Target: bovine coronavirus non-structural protein of 12.7 kDa.

Target sequence: MDIWKPETKYLRYTNGFNVSDLEDACFKFNYKFPKVGYCRVPSHAWCRNQGSFCATLTLYGKSKHYDKYFGVITGFTAFANTVEEAVNKLVFLAVDFITWRRQELNVYG

Starting minibinder sequence: SLRSEIEKYIKELFKLAEKASKKKRDEIAVYIAILQGLVRMFKNNPKALKEIVKLAKEIVKEVKNQ

Here is the predicted structure of the unmutated complex.
Amino acid sequence: MDIWKPETKYLRYTNGFNVSDLEDACFKFNYKFPKVGYCRVPSHAWCRNQGSFCATLTLYGKSKHYDKYFGVITGFTAFANTVEEAVNKLVFLAVDFITWRRQELNVYG
Amino acid sequence: SLRSEIEKYIKELFKLAEKASKKKRDEIAVYIAILQGLVRMFKNNPKALKEIVKLAKEIVKEVKNQ
């Protein structure tokens, strides 16, 4: 099957990632620590030139005010040729969003 | 618009996730993040947005068939 197949992994125990910045940002701005997933990008996908792996991060609200969509605020995606590299890009994007670009949530919401 | 069409499929995925087991819900959340991230990356590229619409349709079909 050529469809993207998701897998999930918690970042907390992954070597080589700067997860402390993400933890600090989530604590400071009252988000749950996010879940990370990944997929292998199918070899003939239109976006395969972005990388062979696609990592995802799902940001959840900590408050019960976010009951809609199971508390999902938004998702992030990054591509690379290894899962580790994709996750590193992803951590940077998430920290940047949480600290500087929160206004984009209102555009999608 | 192409973005609104993709958002329609994302809403469908949230509805499907609402009725799903915890494991399947986590998988659907990955799919939603893929679509949201791709839209963010390619928001000004109509050719890419058309491909994202196709991907969103395939994802919804796959989730419904599981």
């Amino acid at each position: 099957m050529d469809i993207w197949k998701p897998e999930t992994k918690y970042l907390r125990y992954t070597n080589g990632f700067n997860v402390s910045d993400l933890e600090d940002a989530c604590f400071k701005f009252n988000y749950k620590f996010p879940k990370v997933g990944y997929c292998r990008v199918p070899s003939h996908a239109w976006c395969r030139n972005q990388g062979s792996f696609c990592a995802t991060l799902t940001l959840y609200g900590k408050s019960k005010h976010y009951d809609k969509y199971f508390g999902v605020i938004t998702g992030f995606t990054a591509f690379a040729n290894t899962v580790e590299e994709a996750v590193n890009k992803l951590v940077f994007l998430a920290v940047d969003f949480i600290t500087w670009r929160r206004q984009e949530l209102n555009v999608y919401g | 618009s192409l973005r609104s069409e993709i958002e329609k499929y994302i809403k469908e995925l949230f509805k499907l996730a609402e009725k799903a087991s915890k494991k399947k819900r986590d998988e659907i959340a990955v799919y939603i993040a893929i679509l949201q991230g791709l839209v963010r990356m390619f928001k000004n590229n109509p050719k890419a947005l058309k491909e994202i619409v196709k991907l969103a349709k395939e994802i919804v079909k796959e989730v419904k068939n599981q």

Every structure and effect on binding described here came from computation, not from experiment.

## Design 1: p.Phe14Val

Placed in the starting binder, the first baseline, p.Phe14Val shifted predicted binding unfavorably. In helix 1, Phe14 had rested against target Tyr69, Phe70 and Val72. Valine reached only Tyr69, suggesting that it was too small to cover this hydrophobic patch in this background.

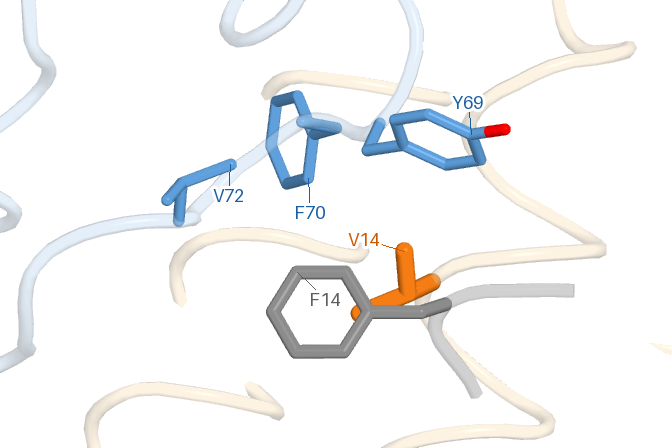
Substitution p.Phe14Val (old side chain gray, new orange) beside target Tyr69, Phe70 and Val72 (blue). Throughout, dashed lines are the polar contacts of just the one model drawn; the text follows the consensus of the predictions, so the two can differ.

## Design 2: p.Glu27Arg and p.Arg40Gln

The mutant carried p.Glu27Arg and p.Arg40Gln in helix 2; predicted binding diminished. Binder position 27 still touched target Pro6. Arg40 had hydrogen-bonded to target Thr74 and the Gly75 backbone while lying against Phe76. Glutamine bonded instead to the backbone of target Asn106 and Val107, and the binder shifted.

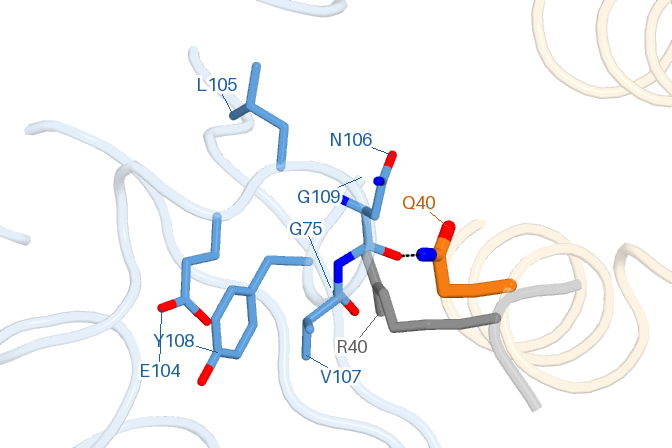
Substitution p.Arg40Gln with target Gly75, Asn106 and Val107.

## Design 3: p.Arg40Gln

Here p.Arg40Gln was evaluated alone, and the result was a looser predicted binder than the baseline. Glutamine touched target Tyr108 but replaced none of arginine's hydrogen bonds, probably because its shorter, neutral side chain could not reach the same partners.

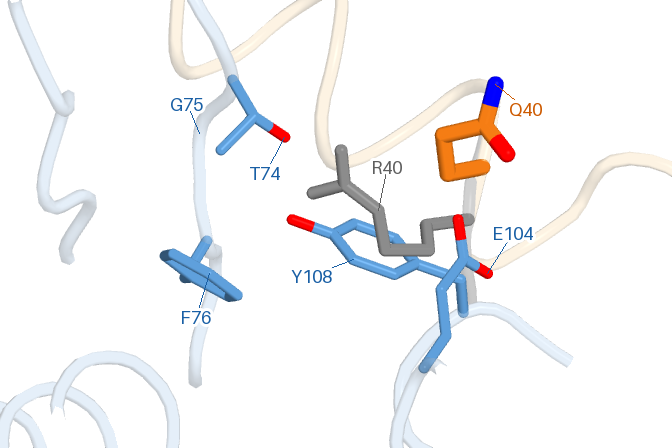
Substitution p.Arg40Gln with target Thr74, Gly75, Phe76 and Tyr108.

## Design 4: p.Gln36Leu and p.Ile59Phe

With p.Gln36Leu and p.Ile59Phe, the modelled grip was about as tight as before. Leu36 in helix 2 traded a hydrogen bond to the target Gly75 backbone for packing against Thr74, Gly75, Leu105 and Val107. Phe59 in helix 3 reached target Trp4. Gains and losses may have cancelled, and the baseline stayed.

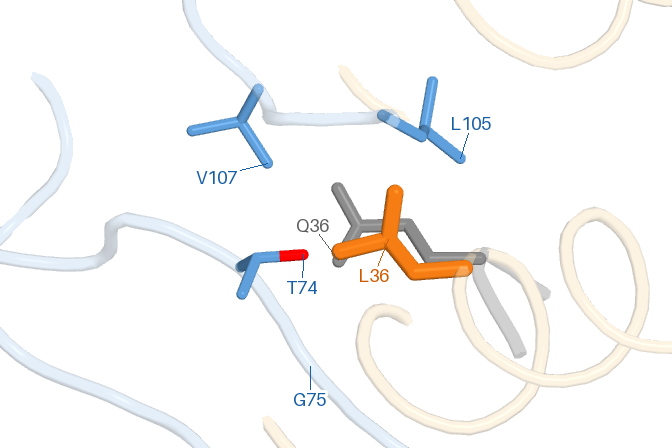
Substitution p.Gln36Leu with target Thr74, Gly75, Leu105 and Val107.

## Design 5: p.Phe14Trp and p.Phe42Leu

Introducing p.Phe14Trp and p.Phe42Leu left predicted binding about where it was. The larger ring at binder position 14 kept its neighbors and added target Tyr108, while Leu42 in helix 2 retained target Trp46 but lost Gln50. Neither substitution was kept.

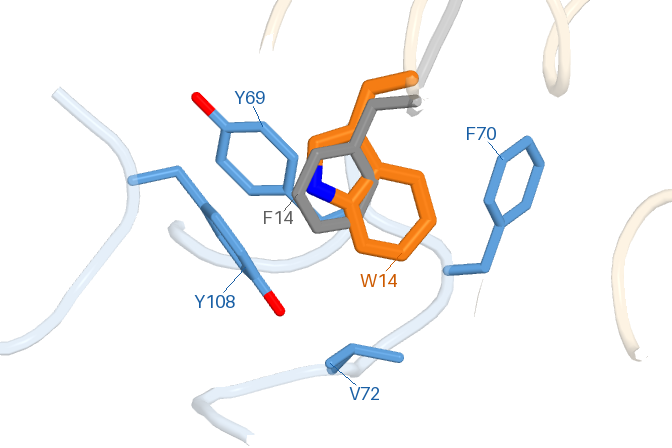
Substitution p.Phe14Trp with target Tyr69, Phe70, Val72 and Tyr108.

## Design 6: p.Arg40Leu

The mutant carried p.Arg40Leu; computed binding weakened. Leucine, whose side chain cannot hydrogen-bond, found no lasting target partner, and the binder moved. Alongside the glutamine result, this suggested that arginine's length and polar tip anchored helix 2.

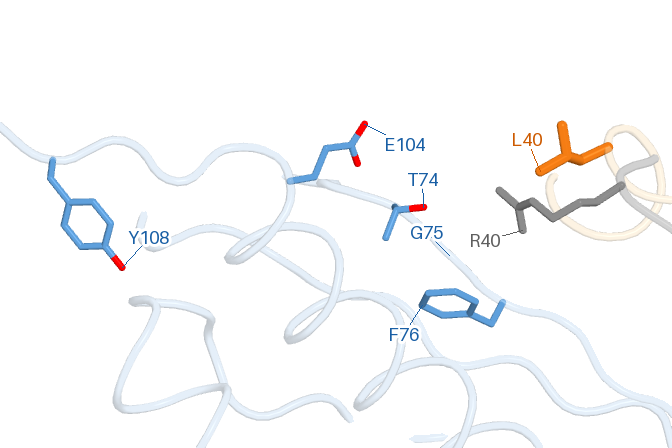
Substitution p.Arg40Leu with target Thr74, Gly75 and Phe76.

## Design 7: p.Glu62Ala

Evaluating p.Glu62Ala gave a binder predicted to be about as tight as the baseline, which was retained. Alanine gave up this helix 3 position's contact with target Ile3, but binder Glu58 picked up that partner, perhaps compensating.

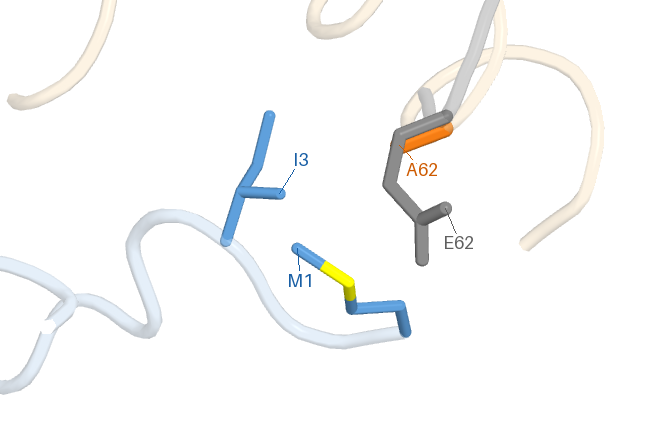
Substitution p.Glu62Ala with target Met1 and Ile3.

## Design 8: p.Val30Phe and p.Glu62Tyr

The p.Val30Phe and p.Glu62Tyr variant's predicted grip was tighter than before. In helix 2, Val30 had touched target Pro6 and Thr56; phenylalanine also covered Gly37, Tyr38 and Cys39, plausibly filling room left by glycine's lack of a side chain. Binder Tyr62 kept the contact with target Ile3, now shared by binder Tyr31. Neither substitution was tested alone, and both entered the baseline.

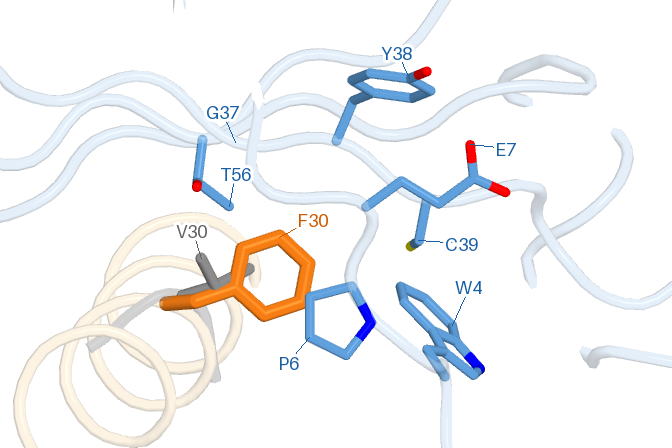
Substitution p.Val30Phe with target Pro6, Gly37, Tyr38, Cys39 and Thr56.

## Design 9: p.Tyr31Met

Placed in the new baseline, p.Tyr31Met left computed binding essentially unchanged and was not kept. The helix 2 tyrosine had touched target Ile3 and hydrogen-bonded to the Trp4 backbone. Methionine only grazed Trp4, so those interactions appeared dispensable or replaceable.

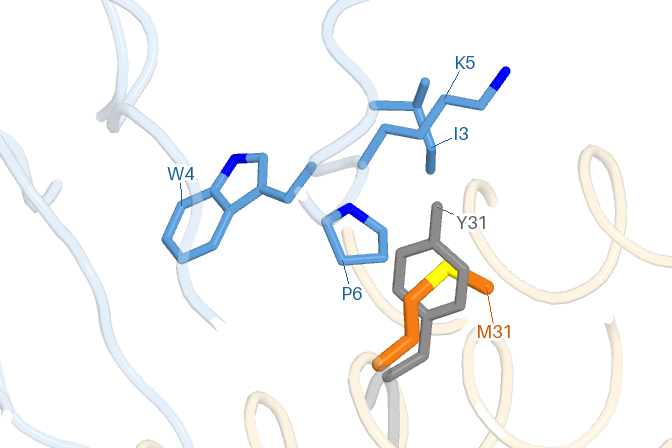
Substitution p.Tyr31Met with target Ile3 and Trp4.

## Design 10: p.Glu7Tyr and p.Glu18Leu

The mutant carried p.Glu7Tyr and p.Glu18Leu in helix 1; predicted binding was enhanced. Binder position 7 had no stable contact before or after. Glu18 had only brushed target Tyr69 and Phe70, whereas leucine settled against target Lys68, whose long hydrocarbon stem can suit a nonpolar partner. Binder Lys22 also no longer sat near the like-charged target Lys35. Either effect may have helped, and both substitutions were carried forward.

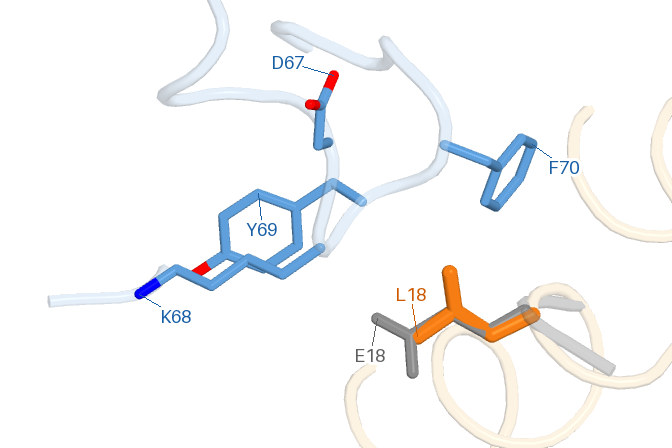
Substitution p.Glu18Leu with target Lys68, Tyr69 and Phe70.

## Design 11: p.Ile32Trp and p.Ala33Ser

The helix 2 pair p.Ile32Trp and p.Ala33Ser gave a looser predicted binder than the baseline. Tryptophan left isoleucine's partner, target Phe70, for Val72, Thr74 and Tyr108. Serine kept alanine's contacts and added a hydrogen bond to target Thr58. Helix 1 lost contacts with target Lys68 and Tyr69, so the added bulk may have disturbed nearby packing.

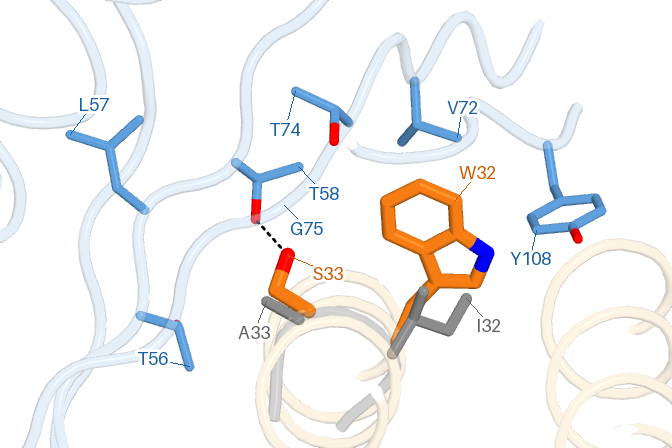
Substitutions p.Ile32Trp and p.Ala33Ser with target Thr56, Thr58, Val72, Thr74 and Tyr108.

## Design 12: p.Ile34Tyr and p.Phe42Asn

With p.Ile34Tyr and p.Phe42Asn in helix 2, the modelled grip loosened. Tyrosine retained target Trp4 and Thr56, reached further to residues including Cys54 and Phe79, and hydrogen-bonded to His44. Asparagine kept target Trp46 but lost Gln50. Crowding by tyrosine or loss of the phenylalanine ring could have outweighed the added contacts.

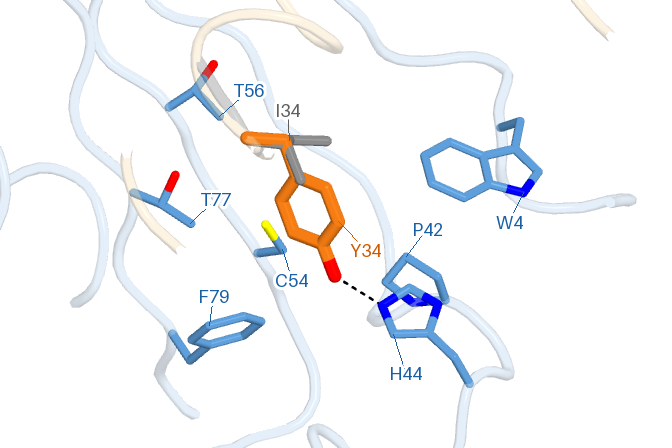
Substitution p.Ile34Tyr with target Trp4, His44, Cys54, Thr56 and Phe79.

## Design 13: p.Phe14Leu and p.Phe30Val

Placing p.Phe14Leu and p.Phe30Val in the baseline shifted predicted binding unfavorably. Leucine held target Tyr108 but lost Tyr69, Phe70 and Val72. Valine withdrew from target Gly37, Tyr38 and Cys39 and merely skimmed Pro6, Tyr10 and Thr56. Thinner packing at either site could have been responsible.

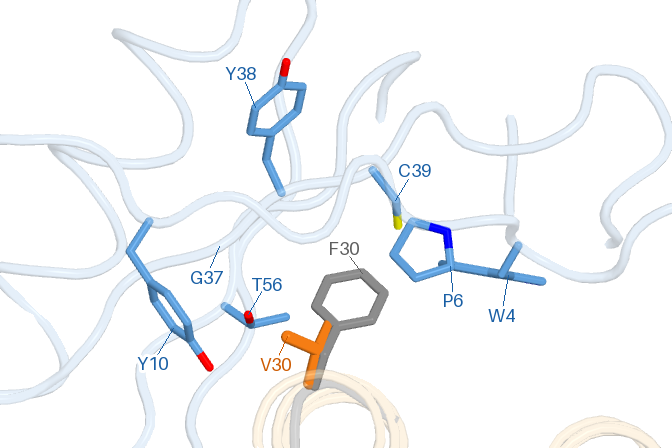
Substitution p.Phe30Val with target Pro6, Gly37, Tyr38, Cys39 and Thr56.

## Design 14: p.Ala29Tyr and p.Glu51Asn

The mutant carried p.Ala29Tyr and p.Glu51Asn; expected binding diminished. Ala29 in helix 2 had nestled against target Phe70, whereas tyrosine met Val72 and hydrogen-bonded to the Tyr69 backbone. Binder Phe14 and Ala17 also lost target Phe70, possibly through crowding. In helix 3, position 51 still touched target Trp46.

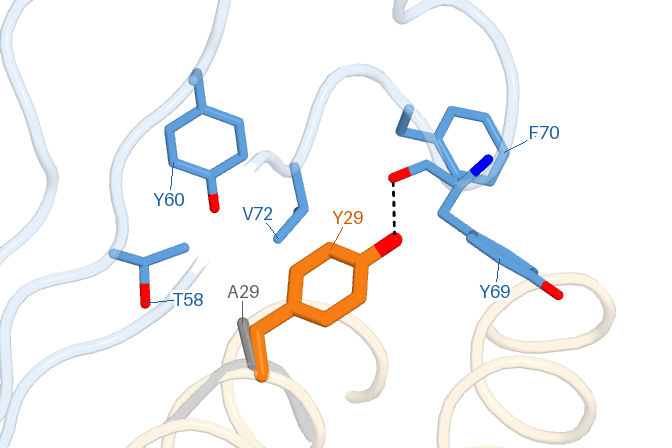
Substitution p.Ala29Tyr with target Tyr69, Phe70 and Val72.

## Design 15: p.Gln36Asn and p.Phe42Asn

Evaluated together, p.Gln36Asn and p.Phe42Asn produced a binder computed to be looser than the baseline. Asn36, a carbon shorter than glutamine, touched target Gly75 without the former backbone hydrogen bond. Asn42 lost target Gln50 and scarcely reached Trp46. Either side chain may have been too short for its site.

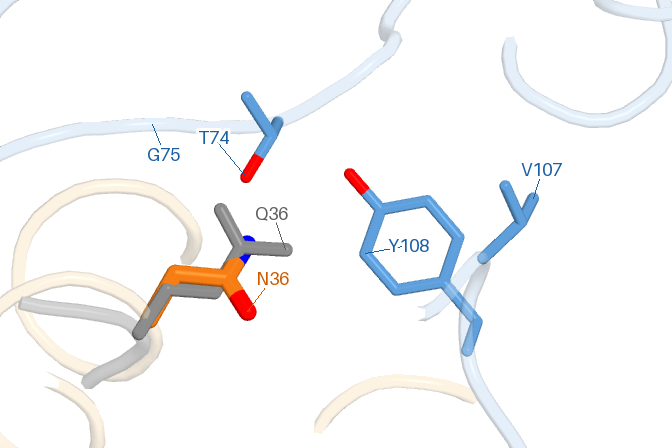
Substitution p.Gln36Asn with target Thr74, Gly75 and Val107.

## Design 16: p.Phe30Leu and p.Leu55Ile

The p.Phe30Leu and p.Leu55Ile variant's predicted grip was looser than before. Leu30 met target Pro6 and Tyr10 but gave up Gly37, Tyr38, Cys39 and Thr56. In helix 3, Ile55 kept target Met1 and exchanged Trp4 for Trp46. This was consistent with a preference for a ring at binder position 30, although the pairing left that unproven.

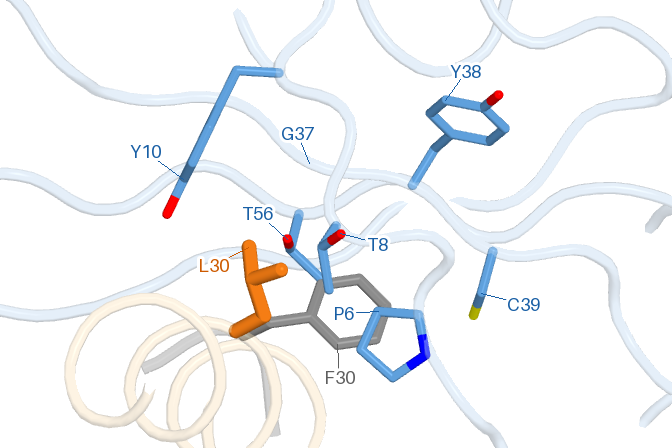
Substitution p.Phe30Leu with target Pro6, Tyr10, Gly37, Tyr38 and Cys39.

## Design 17: p.Met41Gln

Introducing p.Met41Gln left modelled binding about where it was, and the baseline stayed. This helix 2 position swapped nonpolar contact with target Phe79 for a hydrogen bond to Gln50, apparently an even trade.

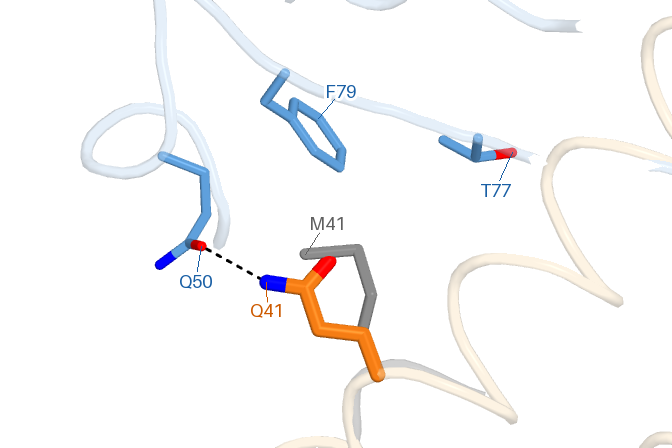
Substitution p.Met41Gln with target Gln50, Thr77 and Phe79.

## Design 18: p.Phe14Val

The mutant carried p.Phe14Val, now in the updated baseline; predicted binding was enhanced, and the substitution was kept. Valine lost target Val72 but retained Tyr69, Phe70 and Tyr108, whereas in the starting binder it had reached only Tyr69. The intervening substitutions may have seated helix 1 to suit a smaller residue, but the contacts did not explain the gain.

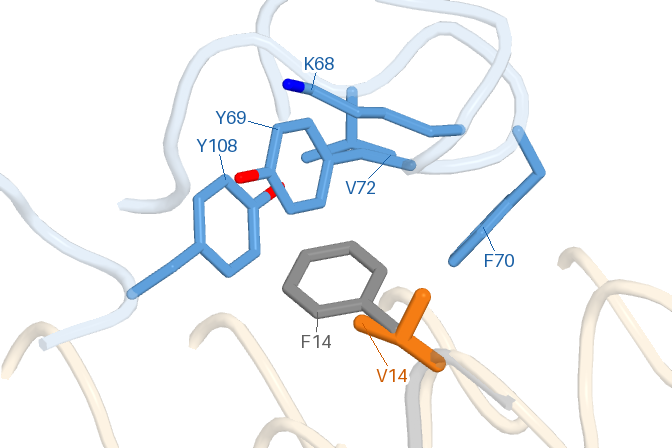
Substitution p.Phe14Val with target Tyr69, Phe70, Val72 and Tyr108.

## Final design and target preferences

Design 18 was the best overall, with far better predicted binding than the start and a confidently modelled interface. It carried p.Glu7Tyr, p.Phe14Val, p.Glu18Leu, p.Val30Phe and p.Glu62Tyr, and its Tyr7 now lay against target Val107, Tyr108 and Gly109.

Final sequence: SLRSEIYKYIKELVKLALKASKKKRDEIAFYIAILQGLVRMFKNNPKALKEIVKLAKEIVKYVKNQ

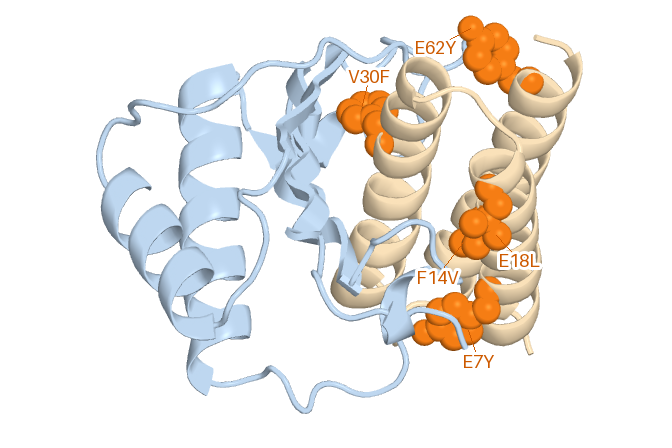
The final complex, with the target pale blue, the binder pale orange and side chains differing from the start as orange spheres.

The predictions favored a largely hydrophobic interface centered on binder helix 2, with long hydrogen-bonding side chains directed at the target Gly75 backbone. Binder Arg40 had the clearest support, since both glutamine and leucine fared worse, while Gln36 appeared replaceable by leucine. Paired substitutions suggested aromatic rings at binder position 30, over target Gly37 to Cys39, and a nonpolar residue at 42, beside target Trp46. Helix 1 did best with nonpolar residues at 14 and 18 facing target Lys68 to Phe70, though the preferred size at 14 depended on the background. Binder positions 31, 41 and 62 tolerated change.

The predictions disfavored combinations that put bulky aromatics at binder positions 29, 32 or 34, shrank Phe30, or placed asparagine at 36 or 42. Extra contacts alone did not ensure tighter predicted binding.